The target was a pyrin domain-containing protein from Pomacentridae.

Target sequence: MTTPKEILLRTLEELGKEEFDKFKWYLNQEGVLEDFKSIPKSRLEDANRVNTVDQMVQINGTTNAIKVTEKVLMKMNKIELVRKISRTIKECTGK

Starting nanobody, numbered sequentially rather than by an antibody scheme: QVQLQESGGGLVQAGGSLRLSCAASGSISRISVMGWYRQAPGKEREFVAGIKRDGSTSYADSVKGRFTISRDNDTVYLQMNSLKPEDTAVYYCAAFEYDERLGRILNEYWGQGTQVTVSS

Backbone model:
Amino acid sequence: MTTPKEILLRTLEELGKEEFDKFKWYLNQEGVLEDFKSIPKSRLEDANRVNTVDQMVQINGTTNAIKVTEKVLMKMNKIELVRKISRTIKECTGK
Amino acid sequence: QVQLQESGGGLVQAGGSLRLSCAASGSISRISVMGWYRQAPGKEREFVAGIKRDGSTSYADSVKGRFTISRDNDTVYLQMNSLKPEDTAVYYCAAFEYDERLGRILNEYWGQGTQVTVSS
Repeated sequence: MTTPKEILLRTLEELGKEEFDKFKWYLNQEGVLEDFKSIPKSRLEDANRVNTVDQMVQINGTTNAIKVTEKVLMKMNKIELVRKISRTIKECTGK
Repeated sequence: QVQLQESGGGLVQAGGSLRLSCAASGSISRISVMGWYRQAPGKEREFVAGIKRDGSTSYADSVKGRFTISRDNDTVYLQMNSLKPEDTAVYYCAAFEYDERLGRILNEYWGQGTQVTVSS
């Protein structure tokens, strides 16, 4: 069974370096992701994809880390990645 | 309850152009993302292009610069220029219900597909 952290990691691995840096930039923005806590820059600036997943889960919890990821990816126009996450979550919740 | 009708496929020589259309009907008020996917024989279906209600777009690397997605109300178009034999596939229109509050795609709808064949 694929864990939520593994789903998030596989998703971030689809991003190139510039895209991943932009993803982290969004995680640090105050007020852009309403309802979620921003992640301080000091926790992100040298974080690789694994570290970033861990930070998202630590700061916002597992359920919110997934929602944050989907929202940021949609802001970045990564439509197919959002679809893949949405499908994977649906499959894991009782399908 | 969303129906998608593709049209515009056909046979074209390499270097040529085609324009695909997809008309959406039914309970479409919740559709905020539409796009195109394609499937060549023996391969998995792959993303080609997508467009959000606000007009922002996304493209697969293999078609960037050659294909243009656009939207006019409930109809989505794919202008395909500089076609190559590797673009040969069945092209499927897709529509997604994306919930901005939840940040999630809730439902997917698919058309039956239109064949595009690019001869060398």

Every structure and effect on binding described here was computed, so each is a plausible estimate rather than a measurement.

The first mutant gave the nanobody glutamate in place of Val33, arginine in place of Ser56 and methionine in place of Glu100. Predicted binding was far weaker, and no reliable bound arrangement emerged. Val33 had rested against the target's Ile79, so a charge beside that hydrophobic side chain may have been costly, although the other mutations could have contributed.

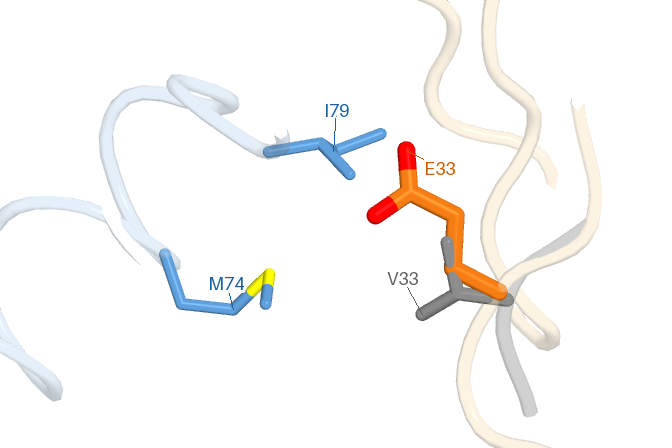
Glutamate in place of Val33, overlaid on the earlier pose, with the old side chain gray, the new one orange and target Met74 and Ile79 blue. The close-ups each come from a single predicted structure, whose polar contacts are dashed; only those that persist from model to model count as bonds in the text.

Leucine in place of Ile51, arginine in place of Ser56 and phenylalanine in place of Tyr98 weakened predicted binding relative to the start. Phe98 kept the contact with target Met74 and also reached target Val82. However, binder positions 52 and 56 both lost hydrogen bonds to the target's Asn77, and new bonds, including Arg56's to the backbone of target Lys75, apparently did not compensate.

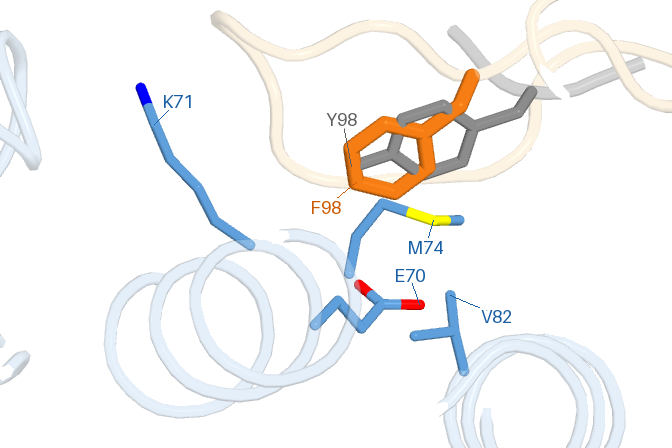
Phenylalanine in place of Tyr98, near target Glu70, Lys71, Met74 and Val82.

With asparagine in place of Ser58, alanine in place of Phe96 and phenylalanine in place of Tyr98, predicted binding was much weaker than at the start. The complex could not be modelled with confidence. Phe96 had lain against the target's Ile79 and Arg83, making the loss of its ring a plausible but unproven cause.

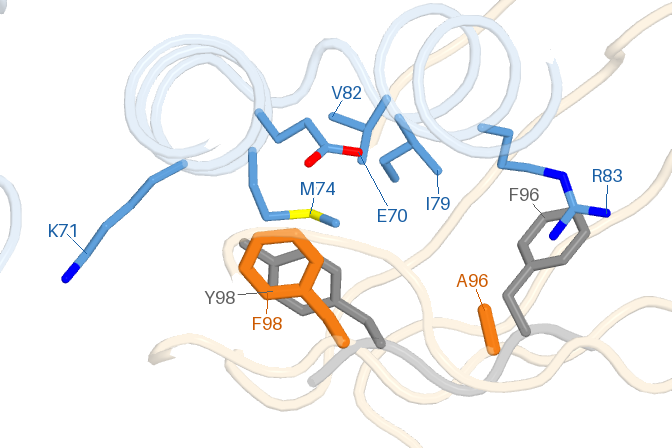
Phenylalanine in place of Tyr98 and alanine in place of Phe96, with target Met74, Ile79 and Arg83.

Glutamate in place of Ser58, on its own, strengthened predicted binding. This CDR2 serine had hydrogen-bonded to the backbone of target Asn77. Glutamate instead formed a salt bridge with the target's Lys78 and hydrogen bonds to its backbone at Ile79 and Glu80. Carboxylates are good partners for backbone NH groups, and these gains seemingly outweighed the loss of binder Ser56's bond to target Asn77. This mutant became the best design so far.

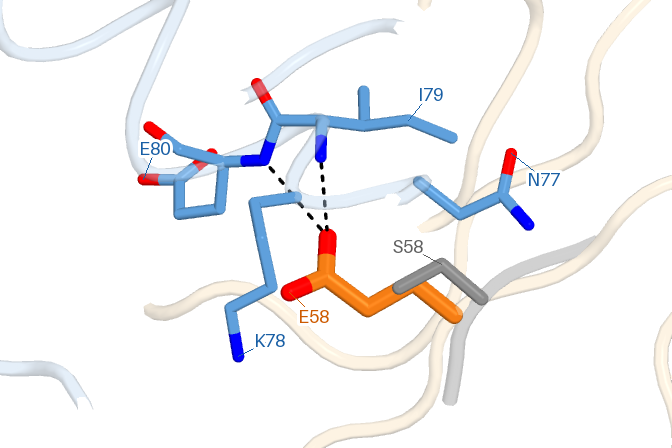
Glutamate in place of Ser58, beside target Asn77, Lys78, Ile79 and Glu80.

That design next received glutamine in place of Lys52, leucine in place of Tyr98 and tyrosine in place of Ile105, and predicted binding was about the same. Gln52 and Leu98 preserved their predecessors' contacts, while Tyr105 added a hydrogen bond to the backbone of target Ile79. Lost packing by the binder's Val33 and Glu108 may have offset that gain. The mutations were not kept.

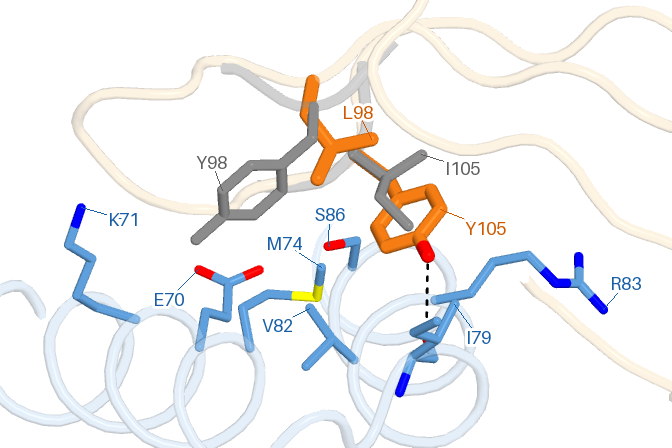
Tyrosine in place of Ile105 and leucine in place of Tyr98, with target Met74, Ile79, Val82 and Arg83.

Glutamine in place of Lys52, serine in place of Glu58 and glutamate in place of Arg101 made predicted binding far weaker. Returning to serine gave up the salt bridge to target Lys78 and the backbone bonds to target Ile79 and Glu80, probably explaining part of the decline. Binder position 101 only grazed the target with either side chain.

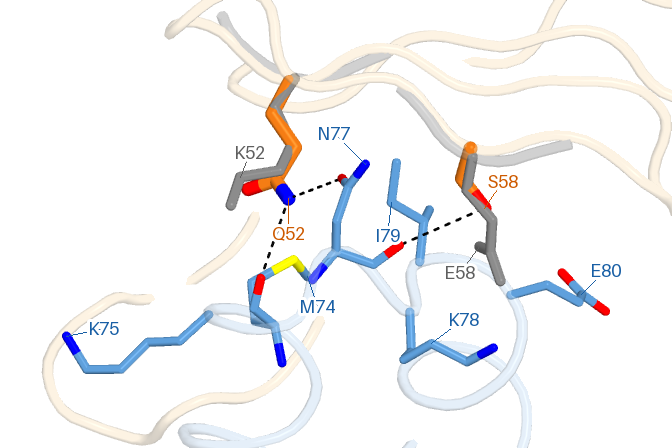
Glutamine in place of Lys52 and serine in place of Glu58, near target Met74, Asn77, Lys78 and Ile79.

A mutant with alanine in place of Ser56, serine in place of Glu58 and alanine in place of Gly103 had weaker predicted binding. Ala103 gained contact with target Lys71, but Glu58's interactions were gone, as was the salt bridge from binder Arg104 to target Glu70. Either loss could have mattered.

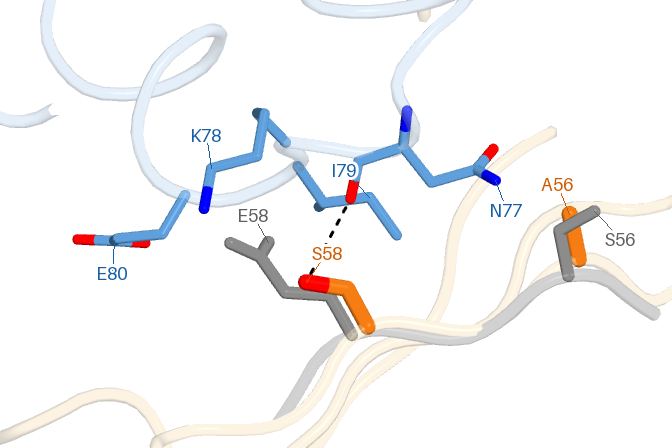
Serine in place of Glu58 and alanine in place of Ser56, beside target Asn77 through Glu80.

Leucine in place of Glu100 left predicted binding essentially unchanged. This position lost its backbone hydrogen bond to target Lys71, while binder Arg104 picked up contact with target Ile89. The glutamate therefore seemed dispensable, but the leucine was not carried forward.

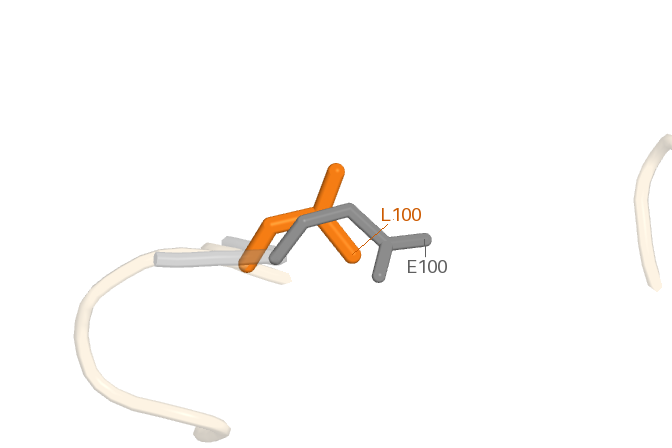
Leucine in place of Glu100, with no target residue near enough to draw.

Next came valine in place of Tyr98, glutamate in place of Leu102 and tyrosine in place of Gly103, which weakened predicted binding greatly. The contacts did not readily explain this: Val98 still met target Met74, Glu102 formed a salt bridge with target Lys67, and Tyr103 lay against target Lys71 and Met74. Binder Glu100 lost its backbone bond, but that loss had been tolerated before.

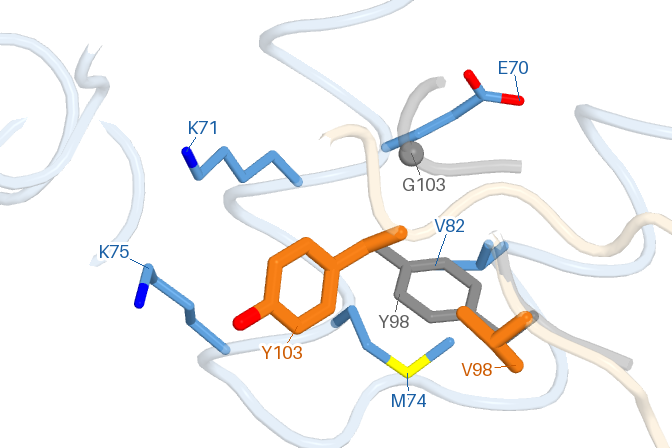
Tyrosine in place of Gly103 and valine in place of Tyr98, near target Glu70, Lys71 and Met74.

Combining isoleucine in place of Gly50, glycine in place of Ser56 and histidine in place of Glu58 gave weaker predicted binding. Ile50 added packing against the target's Asn77 and Ile79, while Gly56 made no lasting contact. His58 leaned on target Asn77 without reproducing glutamate's salt bridge or hydrogen bonds, again suggesting that a carboxylate suited this site.

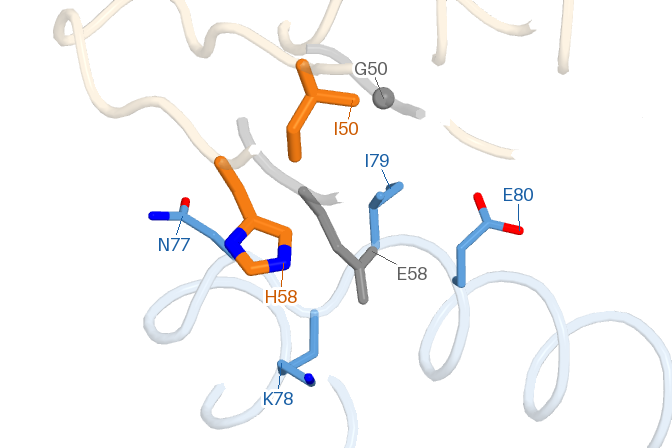
Histidine in place of Glu58 and isoleucine in place of Gly50, with target Asn77 through Glu80.

Tested alone, glutamine in place of Lys52 weakened predicted binding. Both side chains hydrogen-bonded to the target's Asn77 and Met74 backbone and touched its Ile79, so the contacts offered no clear explanation. The starting nanobody with Glu58 remained the best design so far.

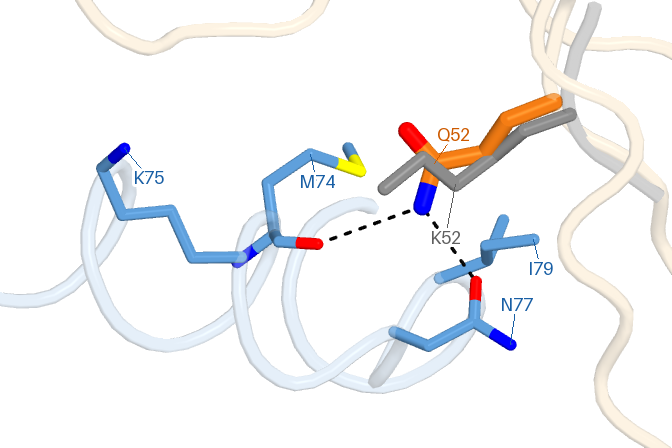
Glutamine in place of Lys52, near target Met74, Lys75, Asn77 and Ile79.

With serine in place of Arg101, valine in place of Ile105 and leucine in place of Glu108, binding was predicted to be weaker. The smaller Val105 no longer packed against target Val82 and Arg83, and neutral Leu108 could not keep the salt bridge to that arginine. Binder Arg104 also lost its bridge to target Glu70. Together, these losses probably loosened CDR3's hold.

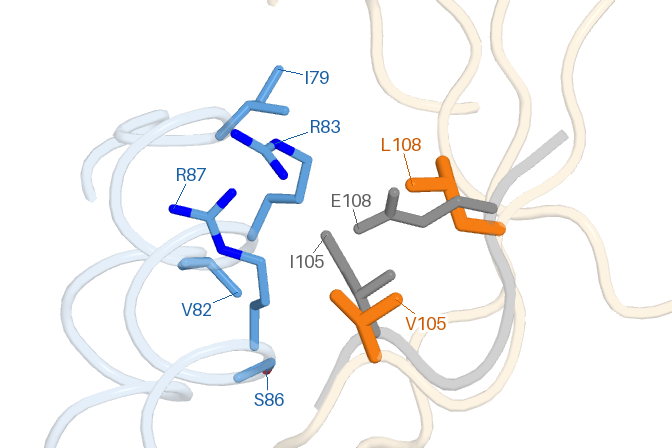
Valine in place of Ile105 and leucine in place of Glu108, with target Val82, Arg83 and Ser86.

Aspartate in place of Thr57, lysine in place of Arg104 and aspartate in place of Ile105 produced much weaker predicted binding. Arg104 had paired with the target's Glu70, and Ile105 had covered its Val82 and Arg83, but neither replacement held a consistent contact. Binder Glu58 lost its salt bridge too. A short, charged side chain at 105 was probably ill suited to a place that had accommodated a hydrophobic one.

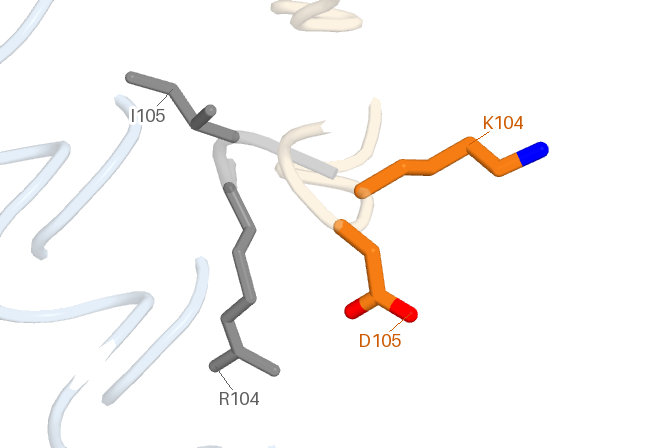
Aspartate in place of Ile105 and lysine in place of Arg104, with the old binder overlaid on the new pose and no target residue near enough to draw.

Aspartate in place of Glu58, leucine in place of Tyr98 and tyrosine in place of Ile105 made predicted binding stronger. Asp58 lacked the salt bridge but kept the backbone bonds to target Ile79 and Glu80, and nestled against target Asn77, Lys78 and Ile79. Leu98 stayed on target Met74. Tyr105 spanned the target's Met74, Val82 and Arg83 and bonded to its Ile79 backbone, suggesting a good fit for a ring tipped with a hydroxyl. No single mutation could be credited, and all three entered the best design so far.

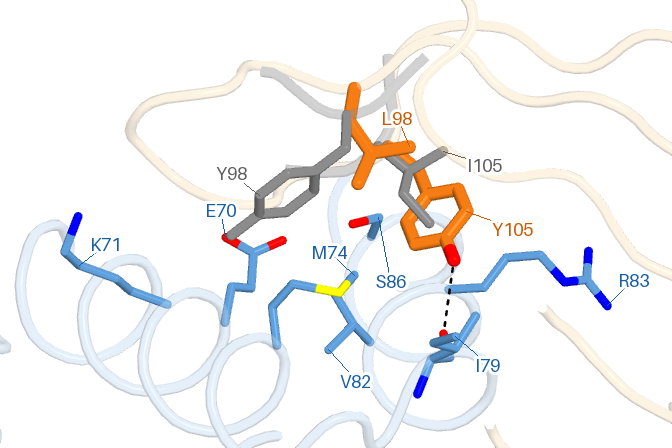
Tyrosine in place of Ile105 and leucine in place of Tyr98, beside target Met74, Ile79, Val82, Arg83 and Ser86.

On this new background, glutamate in place of Asp58, lysine in place of Phe96 and isoleucine in place of Leu106 weakened predicted binding severely, leaving no trustworthy model of the complex. Glutamate had worked at 58 before, and Leu106 had made no stable contact. Suspicion therefore fell on Lys96, which put a positive charge where a ring had rested against the target's positive Arg83.

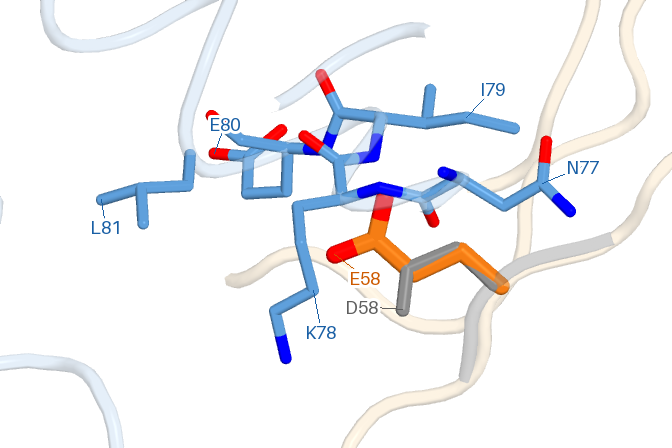
Glutamate in place of Asp58, overlaid on the earlier pose, with target Asn77 through Leu81.

A mutant carrying glutamine in place of Lys52, glycine in place of Ser56 and alanine in place of Gly103 had stronger predicted binding and became the best design so far. Contacts at binder positions 52 and 56 were unchanged, while Ala103 settled against target Glu70 and Met74. Its methyl group may have filled a small gap, though its effect was not isolated. Each of these mutations had appeared in a mutant with weaker predicted binding, so the surrounding sequence seemed to matter.

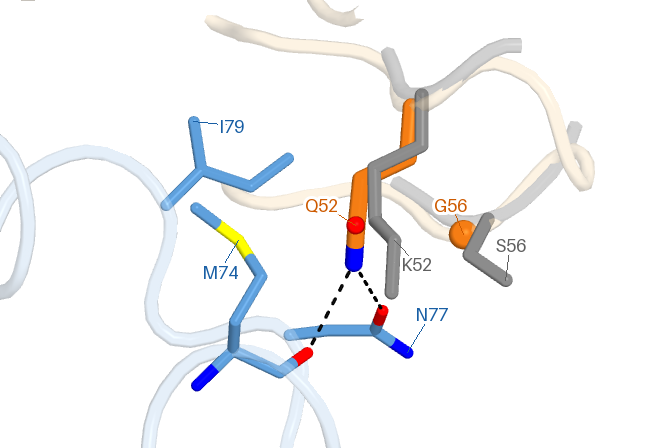
Glutamine in place of Lys52 and glycine in place of Ser56, near target Met74, Asn77 and Ile79.

Glutamate in place of Asp58, tryptophan in place of Phe96 and threonine in place of Tyr105 led to weaker predicted binding. The nanobody shifted, and Trp96 spread across the target's Met74, Ile79, Val82 and Arg83. Thr105, however, kept none of tyrosine's contacts, and binder Arg104 lost its salt bridge to target Glu70. The larger ring apparently could not make up for those losses.

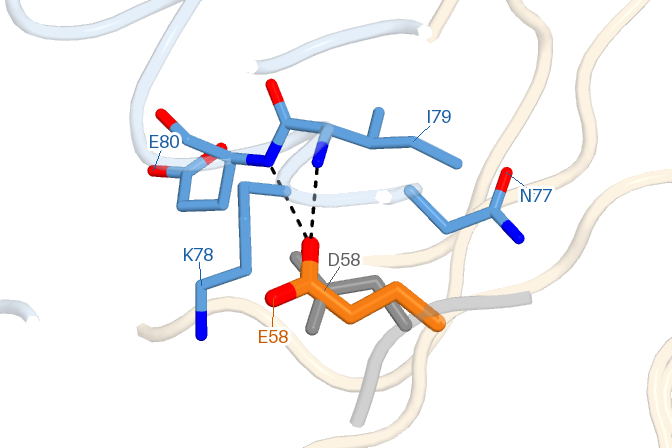
Glutamate in place of Asp58, beside target Asn77, Lys78, Ile79 and Glu80.

The best design overall thus carried glutamine in place of Lys52, glycine in place of Ser56, aspartate in place of Ser58, leucine in place of Tyr98, alanine in place of Gly103 and tyrosine in place of Ile105. Its predicted binding was far stronger than the starting nanobody's, and its interface was modelled with confidence.

Final sequence: QVQLQESGGGLVQAGGSLRLSCAASGSISRISVMGWYRQAPGKEREFVAGIQRDGGTDYADSVKGRFTISRDNDTVYLQMNSLKPEDTAVYYCAAFELDERLARYLNEYWGQGTQVTVSS

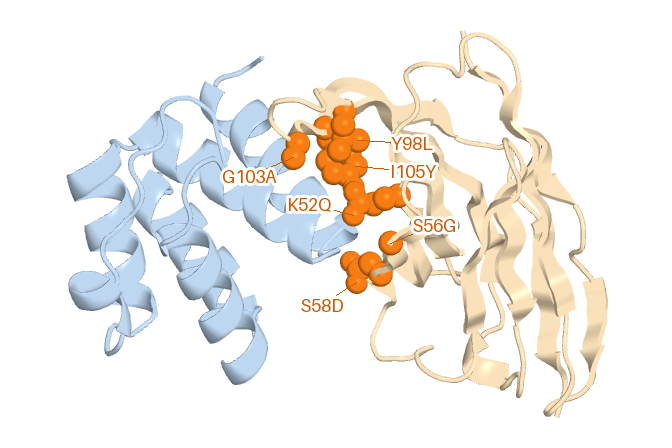
The whole final complex, with the target pale blue, the binder pale orange and side chains that differ from the start as orange spheres.

Taken together, the predictions favored an acidic side chain at binder position 58, hydrogen-bonded to the target's backbone at Ile79 and Glu80. In CDR3 they favored a bulky, largely hydrophobic residue at 105, ultimately tyrosine, against target Val82 and Arg83, with Phe96 on the same arginine. Complementary charges accompanied this packing, binder Arg104 pairing with target Glu70 and binder Glu108 with target Arg83. Around target Met74, the preferred binder combination was a hydrogen-bond donor at 52, leucine at 98 and a small alanine at 103. The nanobody's framework residues Tyr37 and Phe47 also met target Glu80, but were never varied.

The predictions disfavored giving up the carboxylate at binder position 58. They also went against mutants with a charge at 33, 96 or 105, a smaller side chain at 96 or 105, a bulky one at 103, or broken salt bridges at 104 and 108, although those warnings all came from combined mutations.